Designing a minibinder against FliL

An arginine sits on a helix of FliL, a flagellar protein from Pseudoalteromonadaceae, with an aspartate next door and a proline one turn away. Together they offer a binder both kinds of charge and a nonpolar ring.

The target sequence, which may be one domain of the protein: MNRICIALMAFLLVCVSTNSRAESTVGYFGFEPDIITNYIGQSNKKLGYVRVTVDLMLDDVSNIAVVEHHTPLLRDAIVQILSKEPEETIKSLTGREEIRQRCAEKLKTLLKEETGQEIIREVLFTKYLYH

The starting 70-residue minibinder: NEPLEILLKDAKDFFKFFKGLKPNSPDYKKYKKIIKRLIIHRIIQTINIGSGEEAKRNVKILIKLLKKVQ

This is the structural model for those sequences.
Amino acid sequence: MNRICIALMAFLLVCVSTNSRAESTVGYFGFEPDIITNYIGQSNKKLGYVRVTVDLMLDDVSNIAVVEHHTPLLRDAIVQILSKEPEETIKSLTGREEIRQRCAEKLKTLLKEETGQEIIREVLFTKYLYH
Amino acid sequence: NEPLEILLKDAKDFFKFFKGLKPNSPDYKKYKKIIKRLIIHRIIQTINIGSGEEAKRNVKILIKLLKKVQ
Repeated sequence: MNRICIALMAFLLVCVSTNSRAESTVGYFGFEPDIITNYIGQSNKKLGYVRVTVDLMLDDVSNIAVVEHHTPLLRDAIVQILSKEPEETIKSLTGREEIRQRCAEKLKTLLKEETGQEIIREVLFTKYLYH
Repeated sequence: NEPLEILLKDAKDFFKFFKGLKPNSPDYKKYKKIIKRLIIHRIIQTINIGSGEEAKRNVKILIKLLKKVQ
């Protein structure tokens, strides 16, 4: 009795394992070097700067090469967004998330224009340091 | 100085990418404009963040790279 139930459960586990053949595998791309830019400060004579590690989550690992090919376009967009932000926005948690969302929208748009496809799932700030 | 080294490396990497493009291609014309803008921004950032002889030296290097894009 218990052996039939155990065999049935083992058979079901094997079937589930063999059905996990999804073709899409998420890829990750990291910009190197880190992105550094000054920000719009009003109180500091020697301007501060922000250093950001930006990673992209891609819909498929096969798209890493396409992203690499467009790296200067994507970095330029991130630098343009960050370099226009006020100091208060750069240094706040809410401001950081707003910046990340604007970067995500811009990078998705740029790559869709270049490739005709939705490649980027998410933009991540995995390190965010300011002085 | 790590921030200044990162700024310089970034500009050199963009210039290396540009040198690999086929002349007169659509990508060459598009990225020429982008690389020039990036190098100009790196000059401004180096001046704003840095000071002293390292910043002056790096600005000279960046200006030379900018002229080679033109």

The binder's first two helices lie across this helix and the neighboring strands and loops. Every structure and verdict here comes from computation, with no affinity measured. Mutations are always in the binder, and each mutant is made from the incumbent, the best design so far.

What do D10->W, F17->Y and G50->Y do? Result: predicted binding is about the same, and the incumbent stays. W10 still rests on target P33 but gives up the salt bridge to target R75. Y17 keeps its ring against FliL's H69 and P72, while loop position 50 makes no lasting contact. A new hydrogen bond from binder H41 to target T37 may offset the lost bridge.

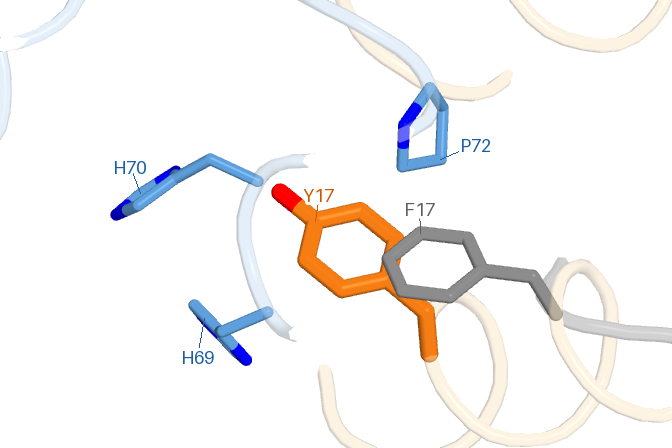
F17->Y beside target H69, H70 and P72, with the old side chain gray, the new one orange and target residues blue. In every panel, a dashed line is a polar contact in that particular model; the text goes by what most predictions agree on, which may be fewer bonds.

How about E2->F, L7->F and L38->R? Result: this is a much poorer predicted binder, with no reliable placement on FliL. The original residues pair with target R51, cover target I36 and lean on target D76, respectively. Disturbing any of these could be responsible.

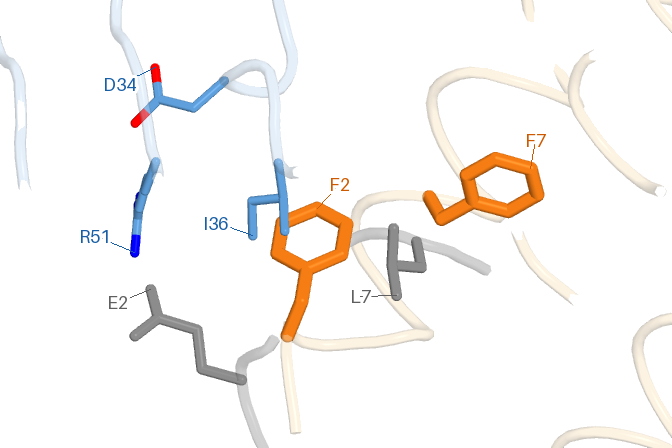
E2->F and L7->F, overlaid on the incumbent's pose, near target D34, I36 and R51.

What follows from D13->F, I35->H and R37->L? Result: they are predicted to diminish binding sharply, leaving the pose uncertain. D13 only grazes FliL, so the likelier costs are losing R37's salt bridge to target D76 and putting polar histidine where I35 meets target P72.

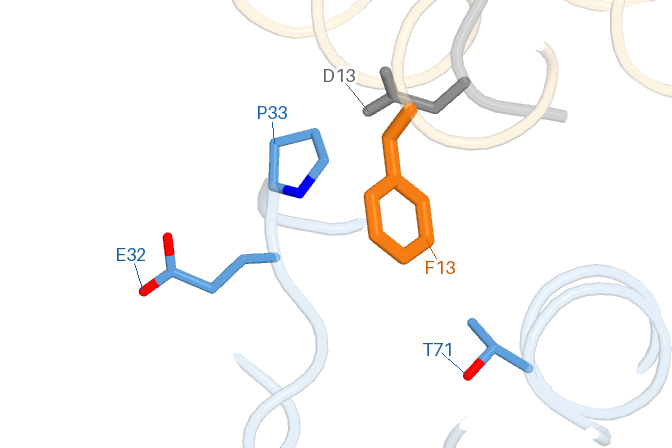
D13->F with target E32, P33 and T71.

Do D10->E and H41->N make a difference? Result: the mutant is a much better predicted binder and becomes the incumbent. Glutamate, one carbon longer than aspartate, keeps the salt bridge and now also lies against target R75. N41, like the histidine, only brushes target V79. Binder R42 is no longer close to the like charge of target R75, and binder R42 and Q45 gain hydrogen bonds to FliL's backbone at I36 and N38. The extra reach plausibly helps, though neither mutation is tested alone.

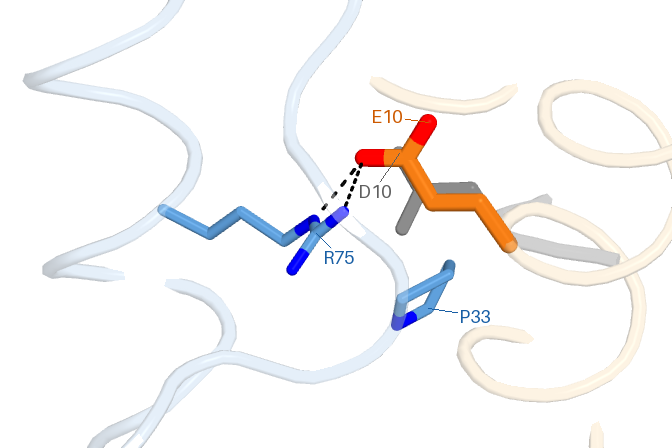
D10->E with target P33 and R75.

What about F14->S, G20->E and S25->G? Result: they are predicted to boost binding and are carried forward. Serine gives up F14's contact with target R75, and none of the new residues steadily touches FliL. Binder K9 now meets target P33, but the contacts do not really explain the gain.

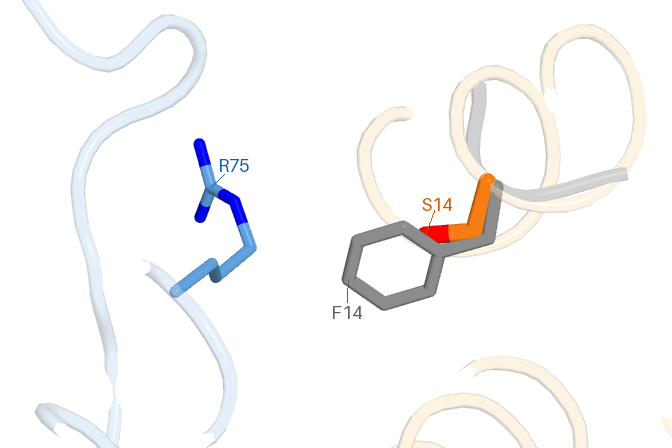
F14->S with target R75.

How do R37->H, L38->F and R42->T fare? Result: they make a far poorer predicted binder. The second helix loses its salt bridge to target D76 and its hydrogen bond to the backbone of target I36. Where L38 nestles among FliL's P72, R75 and D76, phenylalanine reaches only R75, suggesting that a rigid ring fits badly.

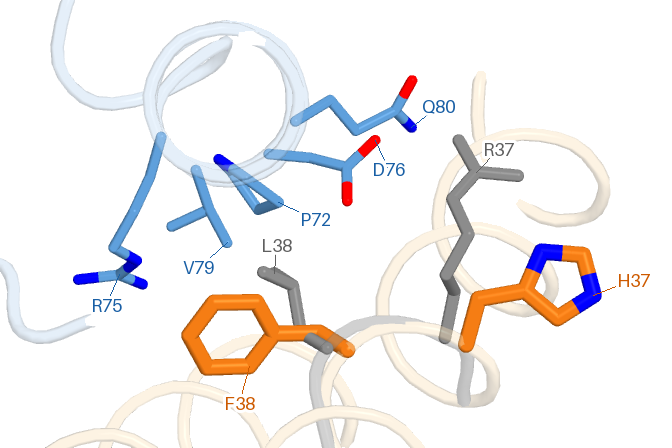
L38->F and R37->H with target P72, R75, D76, V79 and Q80.

What happens with P3->I, I6->A and E10->R? Result: predicted binding falls steeply, and no dependable pose emerges. Alanine is probably too short to replace I6 against FliL's P33, I36 and R51, and R10 would face target R75 with a like charge.

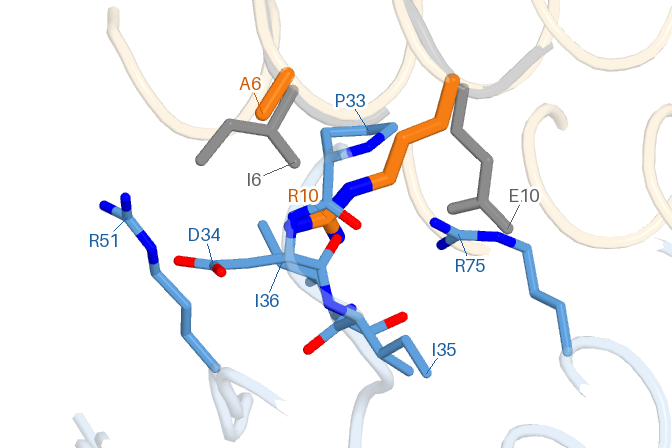
E10->R and I6->A, overlaid on the incumbent's pose, near target P33, I36, R51 and R75.

And E10->K, D27->N and L38->K? Result: the mutant is a much poorer predicted binder and cannot be placed with confidence. Both lysines replace residues touching target R75, so repulsion is a reasonable guess. D27's hydrogen bond to target H69 may also be disturbed.

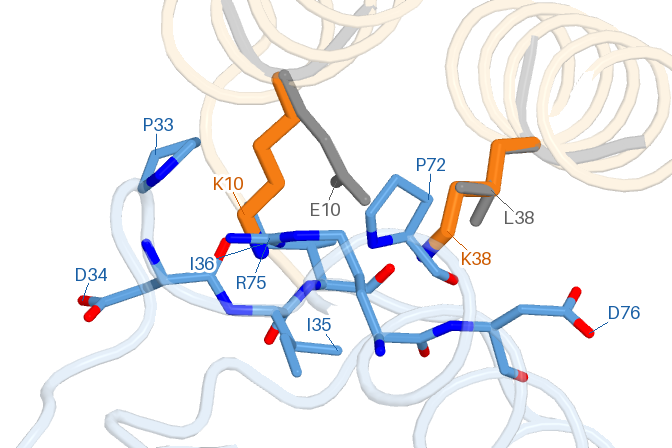
L38->K and E10->K, overlaid on the incumbent's pose, near target P33, P72, R75 and D76.

What comes of P3->K, L7->N and L38->P? Result: they are predicted to diminish binding greatly, with no trustworthy pose. Polar side chains replace the nonpolar ones on FliL's Y49 and I36, and proline at 38 probably distorts the binder's second helix.

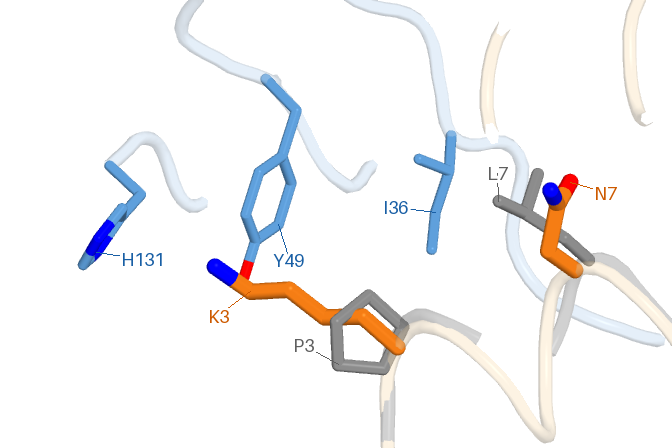
P3->K and L7->N, overlaid on the incumbent's pose, near target I36, Y49 and H131.

Where do P3->I, R42->Q and L62->M lead? Result: this is a better predicted binder, and the new incumbent. Position 3 shifts from target Y49 to target I36, a natural hydrophobic partner for isoleucine. Q42 loses the arginine's hydrogen bond to FliL's backbone, while binder N41 gains one to target T37. M62, on the third helix, has no stable contact with FliL. The credit cannot be divided among the mutations.

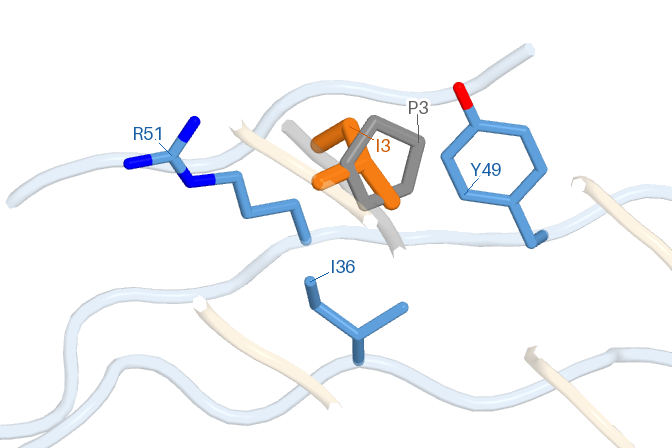
P3->I with target I36, Y49 and R51.

Do F17->S, D27->E and I34->L change things? Result: predicted binding holds level, and the incumbent stays. S17 gives up most of the ring's contact with FliL's H69 and P72, and L34 slips off that proline too. E27 now touches and hydrogen-bonds to target H69, perhaps compensating.

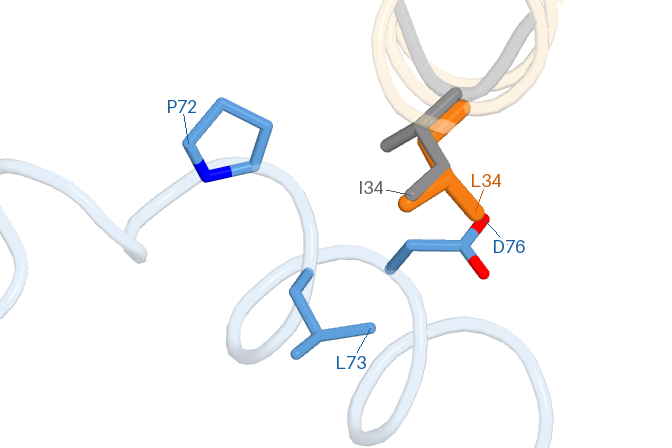
I34->L with target P72, L73 and D76.

How do E2->F, F17->Y and L38->F compare? Result: they give a far poorer predicted binder. Y17 adds a hydrogen bond to the backbone of target H69, but F2 trades its salt bridge with target R51 for simple packing. F38 again touches only target R75, which loses its bridge to binder E10. The bulky ring may be crowding that pair.

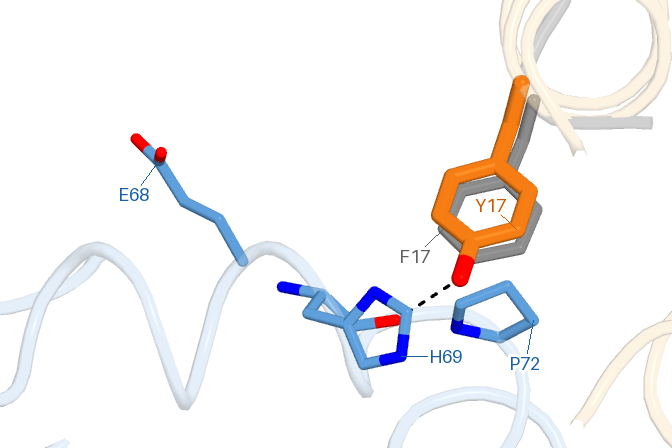
F17->Y with target E68, H69 and P72.

What is the effect of E10->S, N41->F and I49->L? Result: the mutant is a comparable predicted binder and is not kept. S10 holds target R75 by a hydrogen bond in place of a salt bridge. F41 exchanges its hydrogen bond for packing across FliL's T37, V79 and S83, and L49 stays on target Y49. The trades appear to balance.

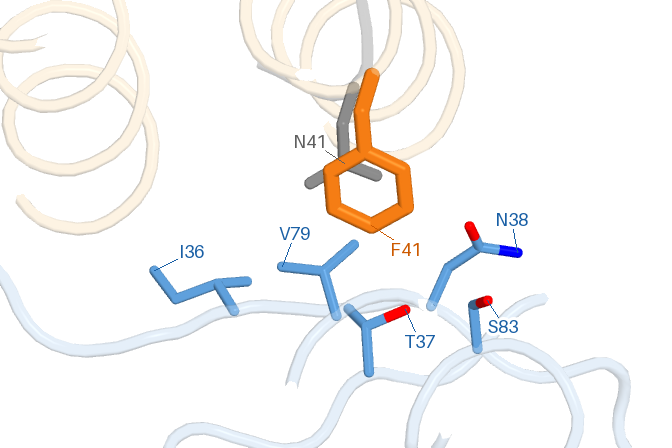
N41->F with target T37, V79 and S83.

What if E10->S comes with Y31->E? Result: the pair is predicted to diminish binding. Y31 hydrogen-bonds to FliL's H70 and covers its P72 and L73, whereas glutamate makes no lasting contact, plausibly because its charge ill suits that patch. S10 also misses target R75 this time, so either mutation may contribute.

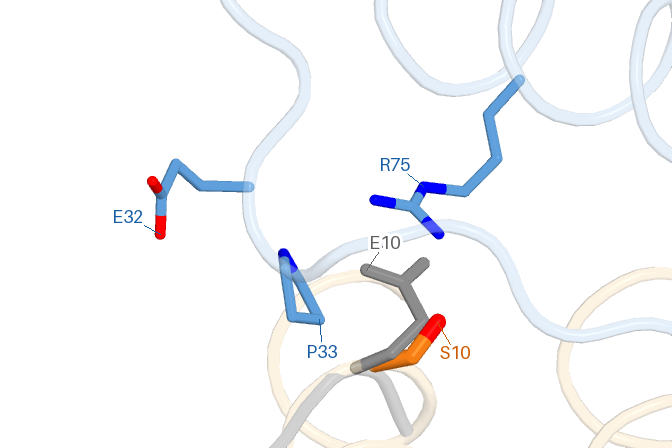
E10->S with target E32, P33 and R75.

How about I6->Q and I34->E? Result: this is a much poorer predicted binder, with an unresolved pose. I6 sits on FliL's P33 and I36, and I34 on its P72, L73 and D76. Polar replacements probably suit neither surface, and E34 would bring a negative charge beside target D76.

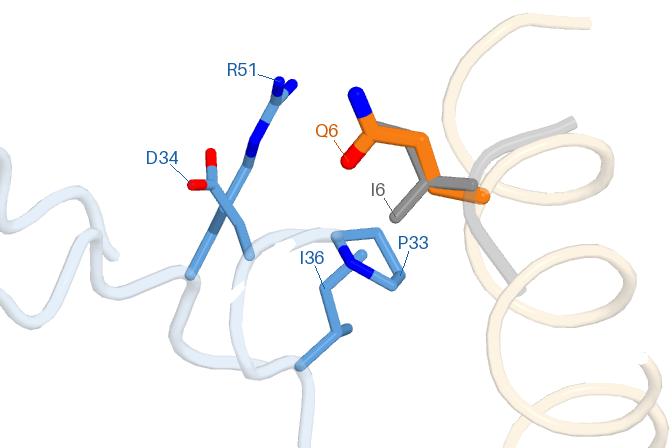
I6->Q with target P33, D34, I36 and R51.

What do E2->Y and I6->V bring? Result: predicted binding is essentially unchanged, and the incumbent stays. Valine, smaller but still branched and nonpolar, keeps the contacts with FliL's P33 and I36. Y2 merely skims target R51, suggesting that the salt bridge there is dispensable.

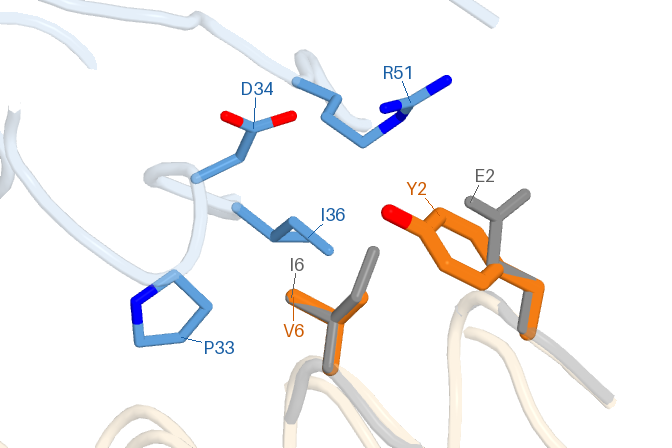
I6->V and E2->Y with target P33, D34, I36 and R51.

What about E2->P, E10->L and D13->E? Result: they are predicted to diminish binding greatly. P2 lets go of target R51, and L10 touches target R75 but cannot pair with its charge. Position 13 remains marginal. Hydrogen bonds along FliL's strand from I36 to N38 also rearrange, so the lost salt bridges may be only part of the cause.

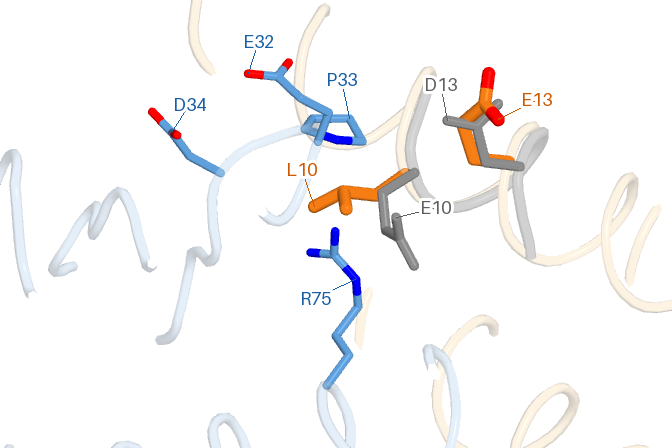
E10->L and D13->E with target E32, P33, D34 and R75.

The best design overall carries P3->I, D10->E, F14->S, G20->E, S25->G, H41->N, R42->Q and L62->M. It is a much better predicted binder than the start, with a confidently modelled interface.

Its sequence: NEILEILLKEAKDSFKFFKELKPNGPDYKKYKKIIKRLIINQIIQTINIGSGEEAKRNVKIMIKLLKKVQ

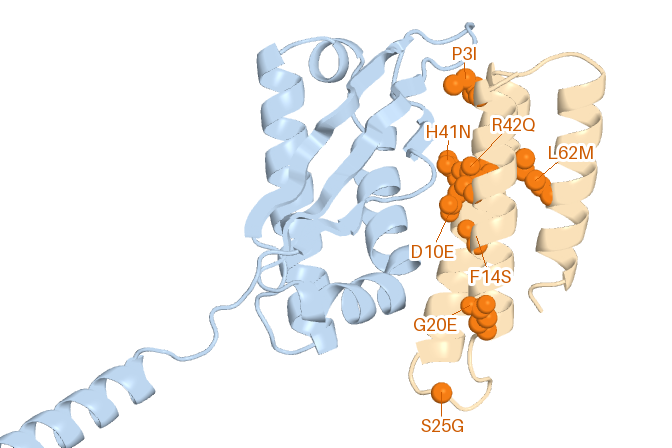
The final complex, with FliL pale blue, the binder pale orange and side chains that differ from the start as orange spheres.

What does FliL want from a binder? On the binder's first helix, the predictions favor aliphatic side chains at 3, 6 and 7 over the target's P33 and I36 patch. They also favor glutamate at 10 against target R75, although serine is tolerated in one combination. On the second helix they favor tyrosine at 31, aliphatic residues at 34 and 35 and leucine at 38, all around target P72, with arginine at 37 facing target D76. Binder N41 and Q45 add hydrogen bonds to FliL's T37 and N38, though positions 41, 2 and 17 can accept quite different side chains.

Because the mutations come in groups, the warnings are inferences. The predictions argue against positive charges facing target R75, polar residues on the hydrophobic patches, and replacing the binder's L38 with an aromatic ring, a positive charge or a proline.